# Editing a nanobody against glutaredoxin

The target is a bacterial glutaredoxin: MDVNERIKAVLAEHPIVLFMKGTPEFPMCGFSSRAAQALNESHAQFHAVNVLADPEIRAALPHYANWPTFPQLFIQGELIGGCDIVEDLKASGELARMAADVAGASHA

The starting nanobody, numbered sequentially along its chain: QVQLVETGGGLVQPGGSLRLSCTASGFSRYPLPEHWVRQAPGKGLEWLSGINLVNGRIFYADSVKGRFTISRDNAKNTLYLQMNSLQPDDTAVYFCAKSYGFRRPERFDYWGQGTQVTVSS

Backbone model:
Amino acid sequence: MDVNERIKAVLAEHPIVLFMKGTPEFPMCGFSSRAAQALNESHAQFHAVNVLADPEIRAALPHYANWPTFPQLFIQGELIGGCDIVEDLKASGELARMAADVAGASHA
Amino acid sequence: QVQLVETGGGLVQPGGSLRLSCTASGFSRYPLPEHWVRQAPGKGLEWLSGINLVNGRIFYADSVKGRFTISRDNAKNTLYLQMNSLQPDDTAVYFCAKSYGFRRPERFDYWGQGTQVTVSS
């Protein structure tokens, strides 16, 4: 399966995906650590992809998403942003709202 | 605090063109995607186009692909919709909106007031 199809498949299977260096339990980069922590503190259920364990995804994702750095947060298959944007959304409460919305907990 | 203001609507003949503008203010902390949506008389909301401000990626509904072009002037914080080859069934109120996600306008968070586009001979 070509790498772009693998990326599309992960994004189709999981409503919230964080592509990061390391795992949420053992992050390998401060930016990845901060993004994962923001998601955890917002009580978001998310799927993490460790790009250090998947060199094809690490190489392809910047072109796939037109975004050059890690981490990269996707919600419903669309790039939300990197660490700075994720932290801003967490601080405003929007990250928690977006996570609840895609989990189907929102009645609106 | 946050505000979206559309301009540029009006009356145009079939085959004509219009450019809509939408100026955003108060959104600097939230780089939410920007969208154009329309509502024809007696119809529901129809998502037309969107731009992801994080990565610059642009999306179009099939119904307008090739005729409409979304663009943005970052210095003026203004979103544009260039509409070409307009037909009577393009008659609608056109809105700009800001929200995460695409193609589900009924769930969009922030809306402008709308601008009327009428295509008639």

All structures and binding changes described here are computed predictions, not lab measurements.

## 1. What if two aromatics in CDR3 become small and polar?

Changing the binder's tyrosine 100 to threonine and phenylalanine 102 to serine is expected to hurt. In the starting design, our first template, Tyr100 rests on target Met98 and hydrogen-bonds to Asp101, while binder Phe102 lies against target Glu78. The variant has no reliable pose, perhaps because short side chains cannot cover the same surface.

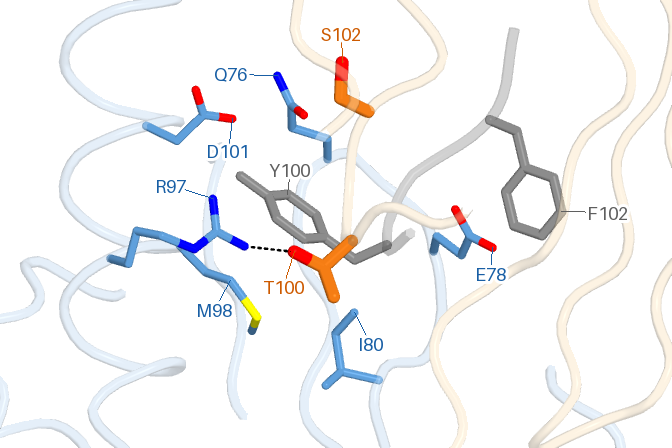
Tyrosine 100 to threonine and phenylalanine 102 to serine, with old side chains gray, new ones orange, and target residues including Glu78, Met98 and Asp101 blue. Only one of the repeated predictions is pictured each time, with dashes for its possible hydrogen bonds; only those that persist from model to model count as bonds in the text.

## 2. How does a charge fare at position 54?

Editing valine 54 to aspartate in CDR2 is predicted to be harmful. The valine sits against the target's Trp67, Leu79 and Ile85, and the variant cannot be placed with confidence. A carboxylate would probably shed water on this hydrophobic patch without finding a polar partner in return.

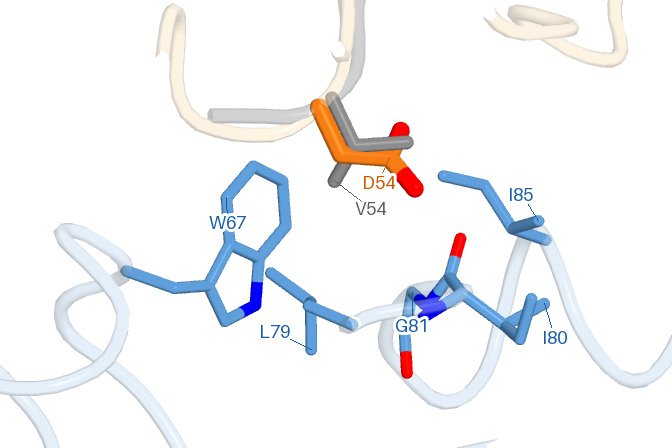
Valine 54 to aspartate, overlaid on the template's pose beside target Trp67, Leu79 and Ile85.

## 3. What happens when two arginines turn aromatic?

Together, arginine 57 to tryptophan in CDR2 and arginine 107 to tyrosine in CDR3 are expected to hurt. Arg57 only grazes target Tyr64 and Ala65, whereas Arg107 forms a salt bridge with target Asp101. With no dependable pose for the variant, added bulk and lost charge both remain possible causes.

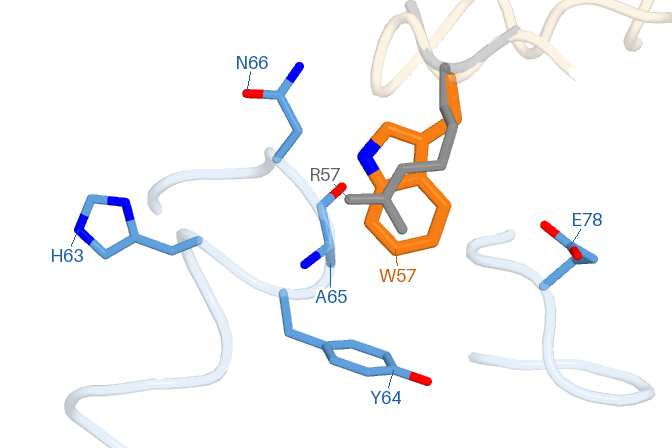
Arginine 57 to tryptophan, overlaid on the template's pose near target Tyr64 and Ala65.

## 4. What does the edit at 107 do alone?

By itself, arginine 107 to tyrosine is also predicted to be harmful. Tyrosine cannot reproduce the salt bridge to target Asp101, and the binder's placement becomes uncertain. That loss may matter in this template, or the ring may simply fit poorly.

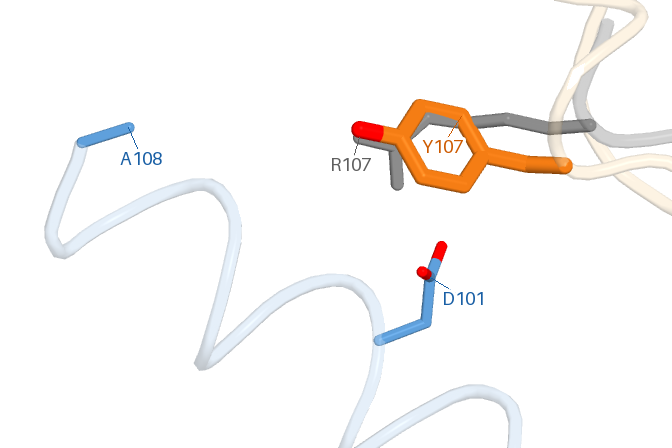
Arginine 107 to tyrosine, with target Asp101 and Ala108.

## 5. Does threonine suit positions 55 and 110?

The pairing of asparagine 55 to threonine and tyrosine 110 to threonine is expected to hurt. In CDR2, Asn55 hydrogen-bonds to the backbone of target Ala65, bonds through its own backbone to target Asn66, and nestles against Asn66 and Leu79. CDR3's Tyr110 merely brushes target Glu94. No clear pose emerges, and the richer contacts make Asn55 the likelier loss.

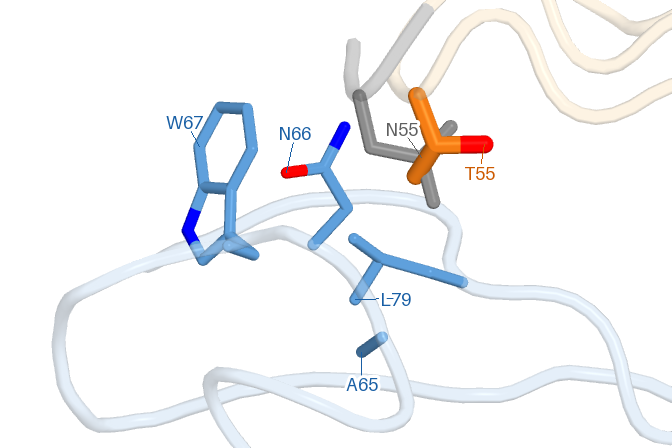
Asparagine 55 to threonine, with target Ala65, Asn66 and Leu79.

## 6. What if position 57 shrinks?

Trimming arginine 57 to alanine is expected to help. The arginine's faint contact with target Tyr64 and Ala65 disappears, and the pose shifts. Binder Phe102 now reaches target Ile75 and Gln76, while binder Arg107 hydrogen-bonds to the backbone of target Asp101. Removing a long, little-used side chain may let the nanobody settle better. This variant becomes the template.

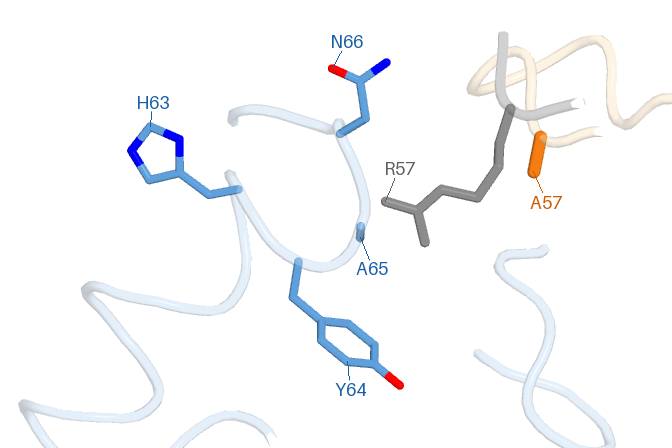
Arginine 57 to alanine, near target Tyr64 and Ala65.

## 7. What comes of neutralizing two CDR3 charges?

Combining arginine 107 to asparagine with aspartate 109 to glycine is predicted to be harmful. In the template, Arg107 bonds to the backbone of target Asp101, and Asp109 forms a salt bridge with target Arg97, despite lying near the like-charged Glu94. The variant lacks a trustworthy pose, possibly through losing these polar links or because glycine loosens the loop.

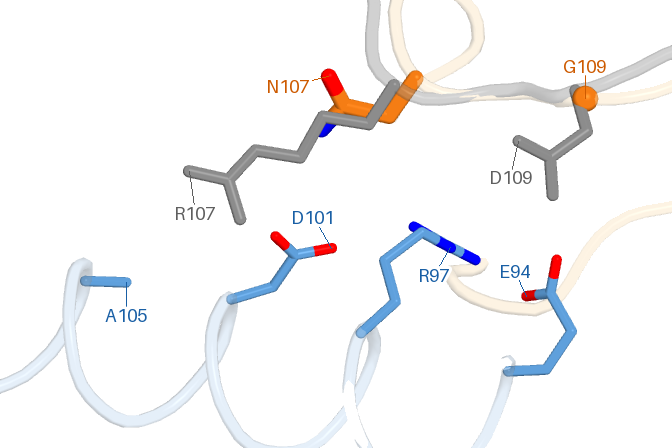
Arginine 107 to asparagine and aspartate 109 to glycine, with target Glu94, Arg97 and Asp101.

## 8. What if asparagine 107 comes with a CDR1 edit?

Proline 33 to serine plus arginine 107 to asparagine is expected to help greatly. Position 33 has no stable target contact before or after, and Asn107 gives up the bond to target Asp101.

The pose shifts again. Binder Arg29 gains a salt bridge with target Asp88, and binder Tyr100 trades target Ile80 for Glu94. Less favorably, binder Phe102 leaves target Ile75 and Gln76, and binder Arg103 approaches the target's like-charged Arg97. These mixed changes do not readily explain so large a gain, and neither edit can take sole credit. Both enter the template.

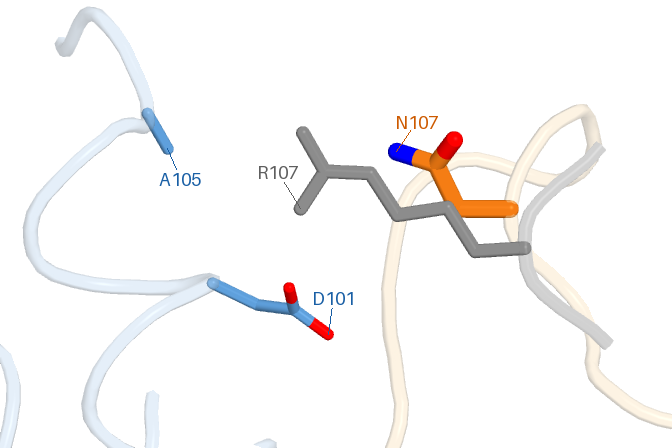
Arginine 107 to asparagine, with target Asp101 and Ala105.

## 9. How do lysine at 29 and glycine at 99 fare?

Changing arginine 29 to lysine in CDR1 and serine 99 to glycine in CDR3 is predicted to be helpful. Arg29 leans on target Ile85 and pairs with Asp88, while Lys29 only skims Asp88. Position 99 makes no lasting contact either way.

Elsewhere, binder Phe102 gains target Ile75, Gln76 and Ile80, and binder Arg103 loses both its closeness to target Arg97 and a salt bridge with Asp101. Better seating of the phenyl ring may outweigh the lost salt bridges. Both edits are carried forward.

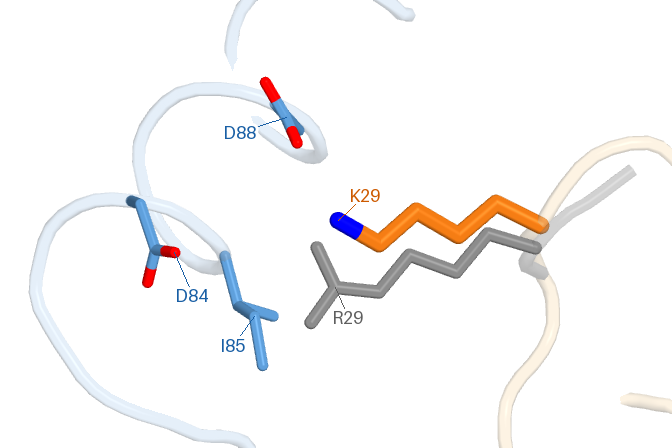
Arginine 29 to lysine, with target Asp84, Ile85 and Asp88.

## 10. What do similar side chains do at 52 and 103?

Asparagine 52 to aspartate, with arginine 103 to lysine, is expected to hurt badly. CDR2's Asn52 hydrogen-bonds to the backbone of target Leu79, while Arg103 hardly reaches target Glu78. The variant's pose is unresolved. Aspartate has asparagine's shape but lacks its hydrogen-bond donor, a plausible cause that this pair cannot isolate.

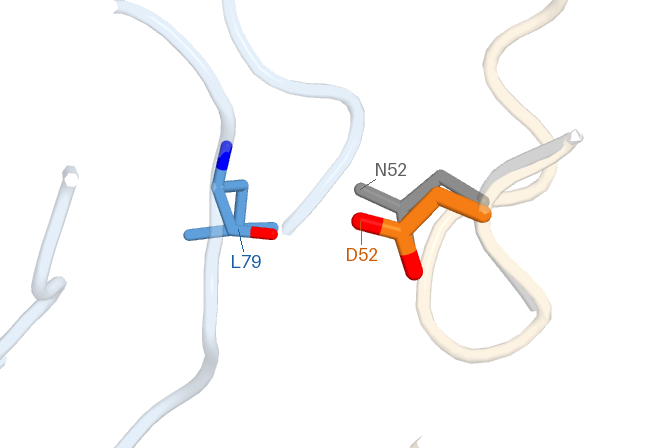
Asparagine 52 to aspartate, overlaid on the template's pose beside target Leu79.

## 11. What about lysine at 30 and alanine at 55?

Editing tyrosine 30 to lysine and asparagine 55 to alanine is predicted to be very harmful. CDR1's Tyr30 lies along target Ile85, Asp88 and Leu89 and hydrogen-bonds to Asp88. No convincing pose remains. Lysine could complement that acid but probably covers the helix less well than a ring, and alanine lacks the amide that binder Asn55 offers target Ala65.

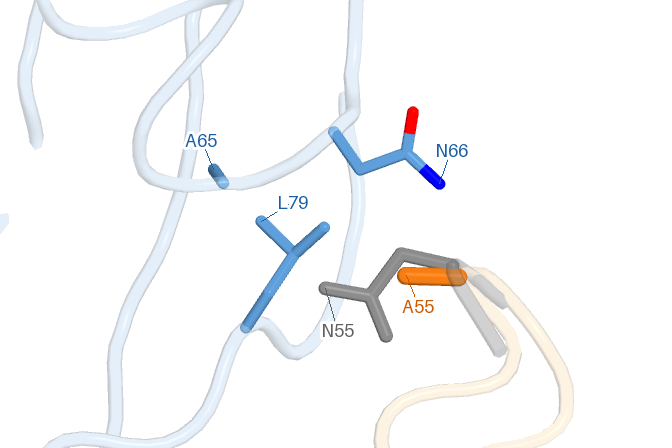
Asparagine 55 to alanine, overlaid on the template's pose with target Ala65, Asn66 and Leu79.

## 12. How does CDR1 respond to a larger ring and a new charge?

Tyrosine 30 to tryptophan and leucine 32 to lysine are together expected to hurt considerably. Trp30 still covers target Ile85, Asp88 and Leu89 but loses the hydrogen bond, and Lys32 drops leucine's light touch on Ile85. Binder Val54 also parts from target Leu79, and binder Phe102 from target Met98, suggesting that the disturbance spreads across the interface.

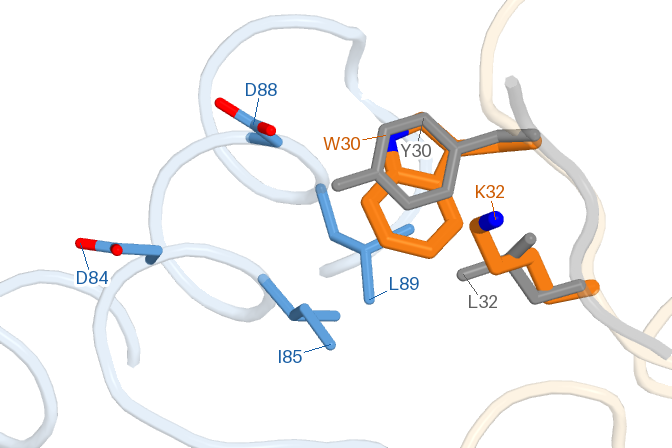
Tyrosine 30 to tryptophan and leucine 32 to lysine, with target Ile85, Asp88 and Leu89.

## 13. Does serine at 55 go with phenylalanine at 104?

This pair, asparagine 55 to serine and arginine 104 to phenylalanine, is predicted to be strongly harmful. CDR3's Arg104 makes only glancing contact with target Gln76, Asp101, Val102 and Ala105. Serine may be too short to replace Asn55 against target Ala65, Asn66 and Leu79, though no reliable pose is available to check this.

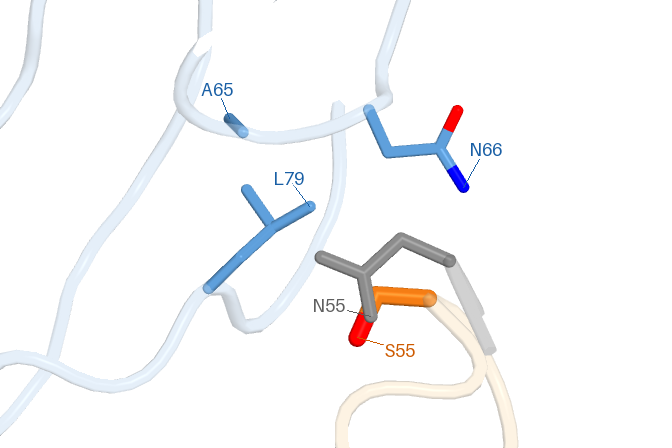
Asparagine 55 to serine, with target Ala65, Asn66 and Leu79.

## 14. What follows from conservative edits at 32 and 100?

Changing leucine 32 to isoleucine and tyrosine 100 to phenylalanine is expected to hurt a great deal. Leu32 just brushes target Ile85, and Tyr100 rests against target Glu94 and Met98. The variant cannot be positioned reliably, and these contacts do not explain why moving a methyl group and removing a hydroxyl should cost so much.

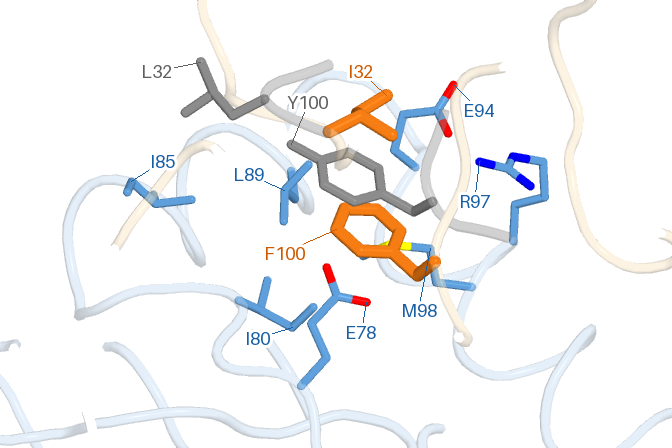
Leucine 32 to isoleucine and tyrosine 100 to phenylalanine, with target Ile85, Glu94 and Met98.

## 15. What if 52 turns aromatic and 102 aliphatic?

Asparagine 52 to phenylalanine, alongside phenylalanine 102 to valine, is predicted to be highly harmful. Phe102 spans target Ile75, Gln76, Ile80, Met98 and Val102, probably more than valine can reach. A phenyl ring at 52 also cannot hydrogen-bond to the backbone of target Leu79. Either edit could account for the lack of a settled pose.

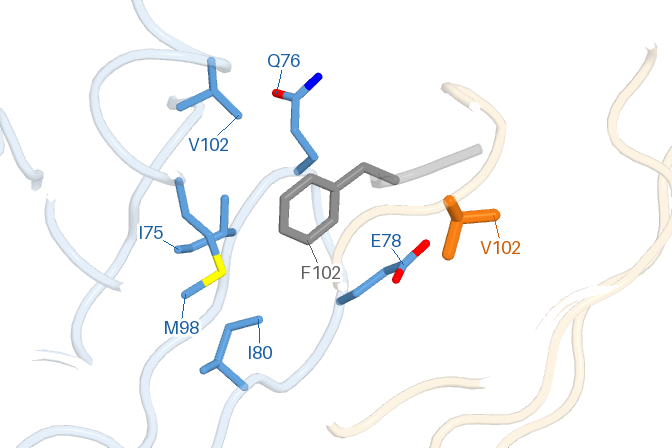
Phenylalanine 102 to valine, overlaid on the template's pose among target Ile75, Gln76, Ile80, Met98 and Val102.

## 16. What happens when two neighbors of target Glu78 change?

Editing phenylalanine 59 to leucine in CDR2 and arginine 103 to tyrosine is expected to hurt severely. Phe59 lies against target Glu78 and Arg103 grazes it, but neither replacement holds a contact. Binder Ser33 and the backbone of Gly101 now hydrogen-bond to that glutamate, and binder Tyr100 regains target Ile80. However, binder Phe102 loses target Ile75, Gln76 and Ile80, and the new contacts apparently do not compensate.

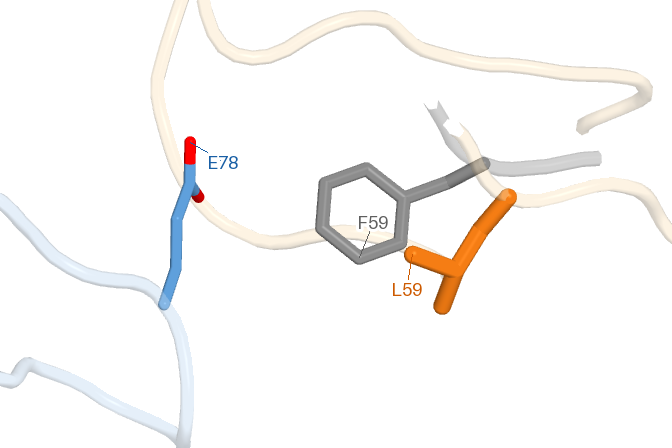
Phenylalanine 59 to leucine, beside target Glu78.

## What does this target want from a binder?

The best design is the template from trial 9, carrying arginine 29 to lysine, proline 33 to serine, arginine 57 to alanine, serine 99 to glycine and arginine 107 to asparagine. It is predicted to bind far better than the start, with moderate confidence in the modelled interface.

Its sequence is: QVQLVETGGGLVQPGGSLRLSCTASGFSKYPLSEHWVRQAPGKGLEWLSGINLVNGAIFYADSVKGRFTISRDNAKNTLYLQMNSLQPDDTAVYFCAKGYGFRRPENFDYWGQGTQVTVSS

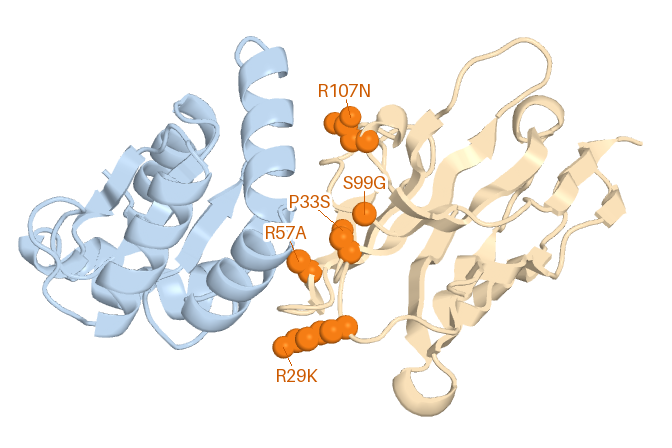
The final complex, with the target pale blue, the binder pale orange and side chains that differ from the start as orange spheres.

The predictions favor aromatic rings on the target's largely hydrophobic surfaces: binder Tyr30 on target Ile85 and Leu89, with a hydrogen bond to Asp88; binder Tyr100 on target Glu94 and Met98; and binder Phe102 among target Ile75, Ile80, Met98 and Val102. In CDR2, they favor nonpolar Val54 against target Trp67, Leu79 and Ile85, flanked by Asn52 and Asn55, whose amides bond to the target's backbone. Binder Phe59 against target Glu78, and binder Asp109 paired with target Arg97, complete the interface.

They disfavor a negative charge at binder position 54, tyrosine at 107, and replacing the contacting rings or asparagines, although the evidence on those comes from paired edits. The expected gains come from editing the margins of the interface while keeping these central side chains.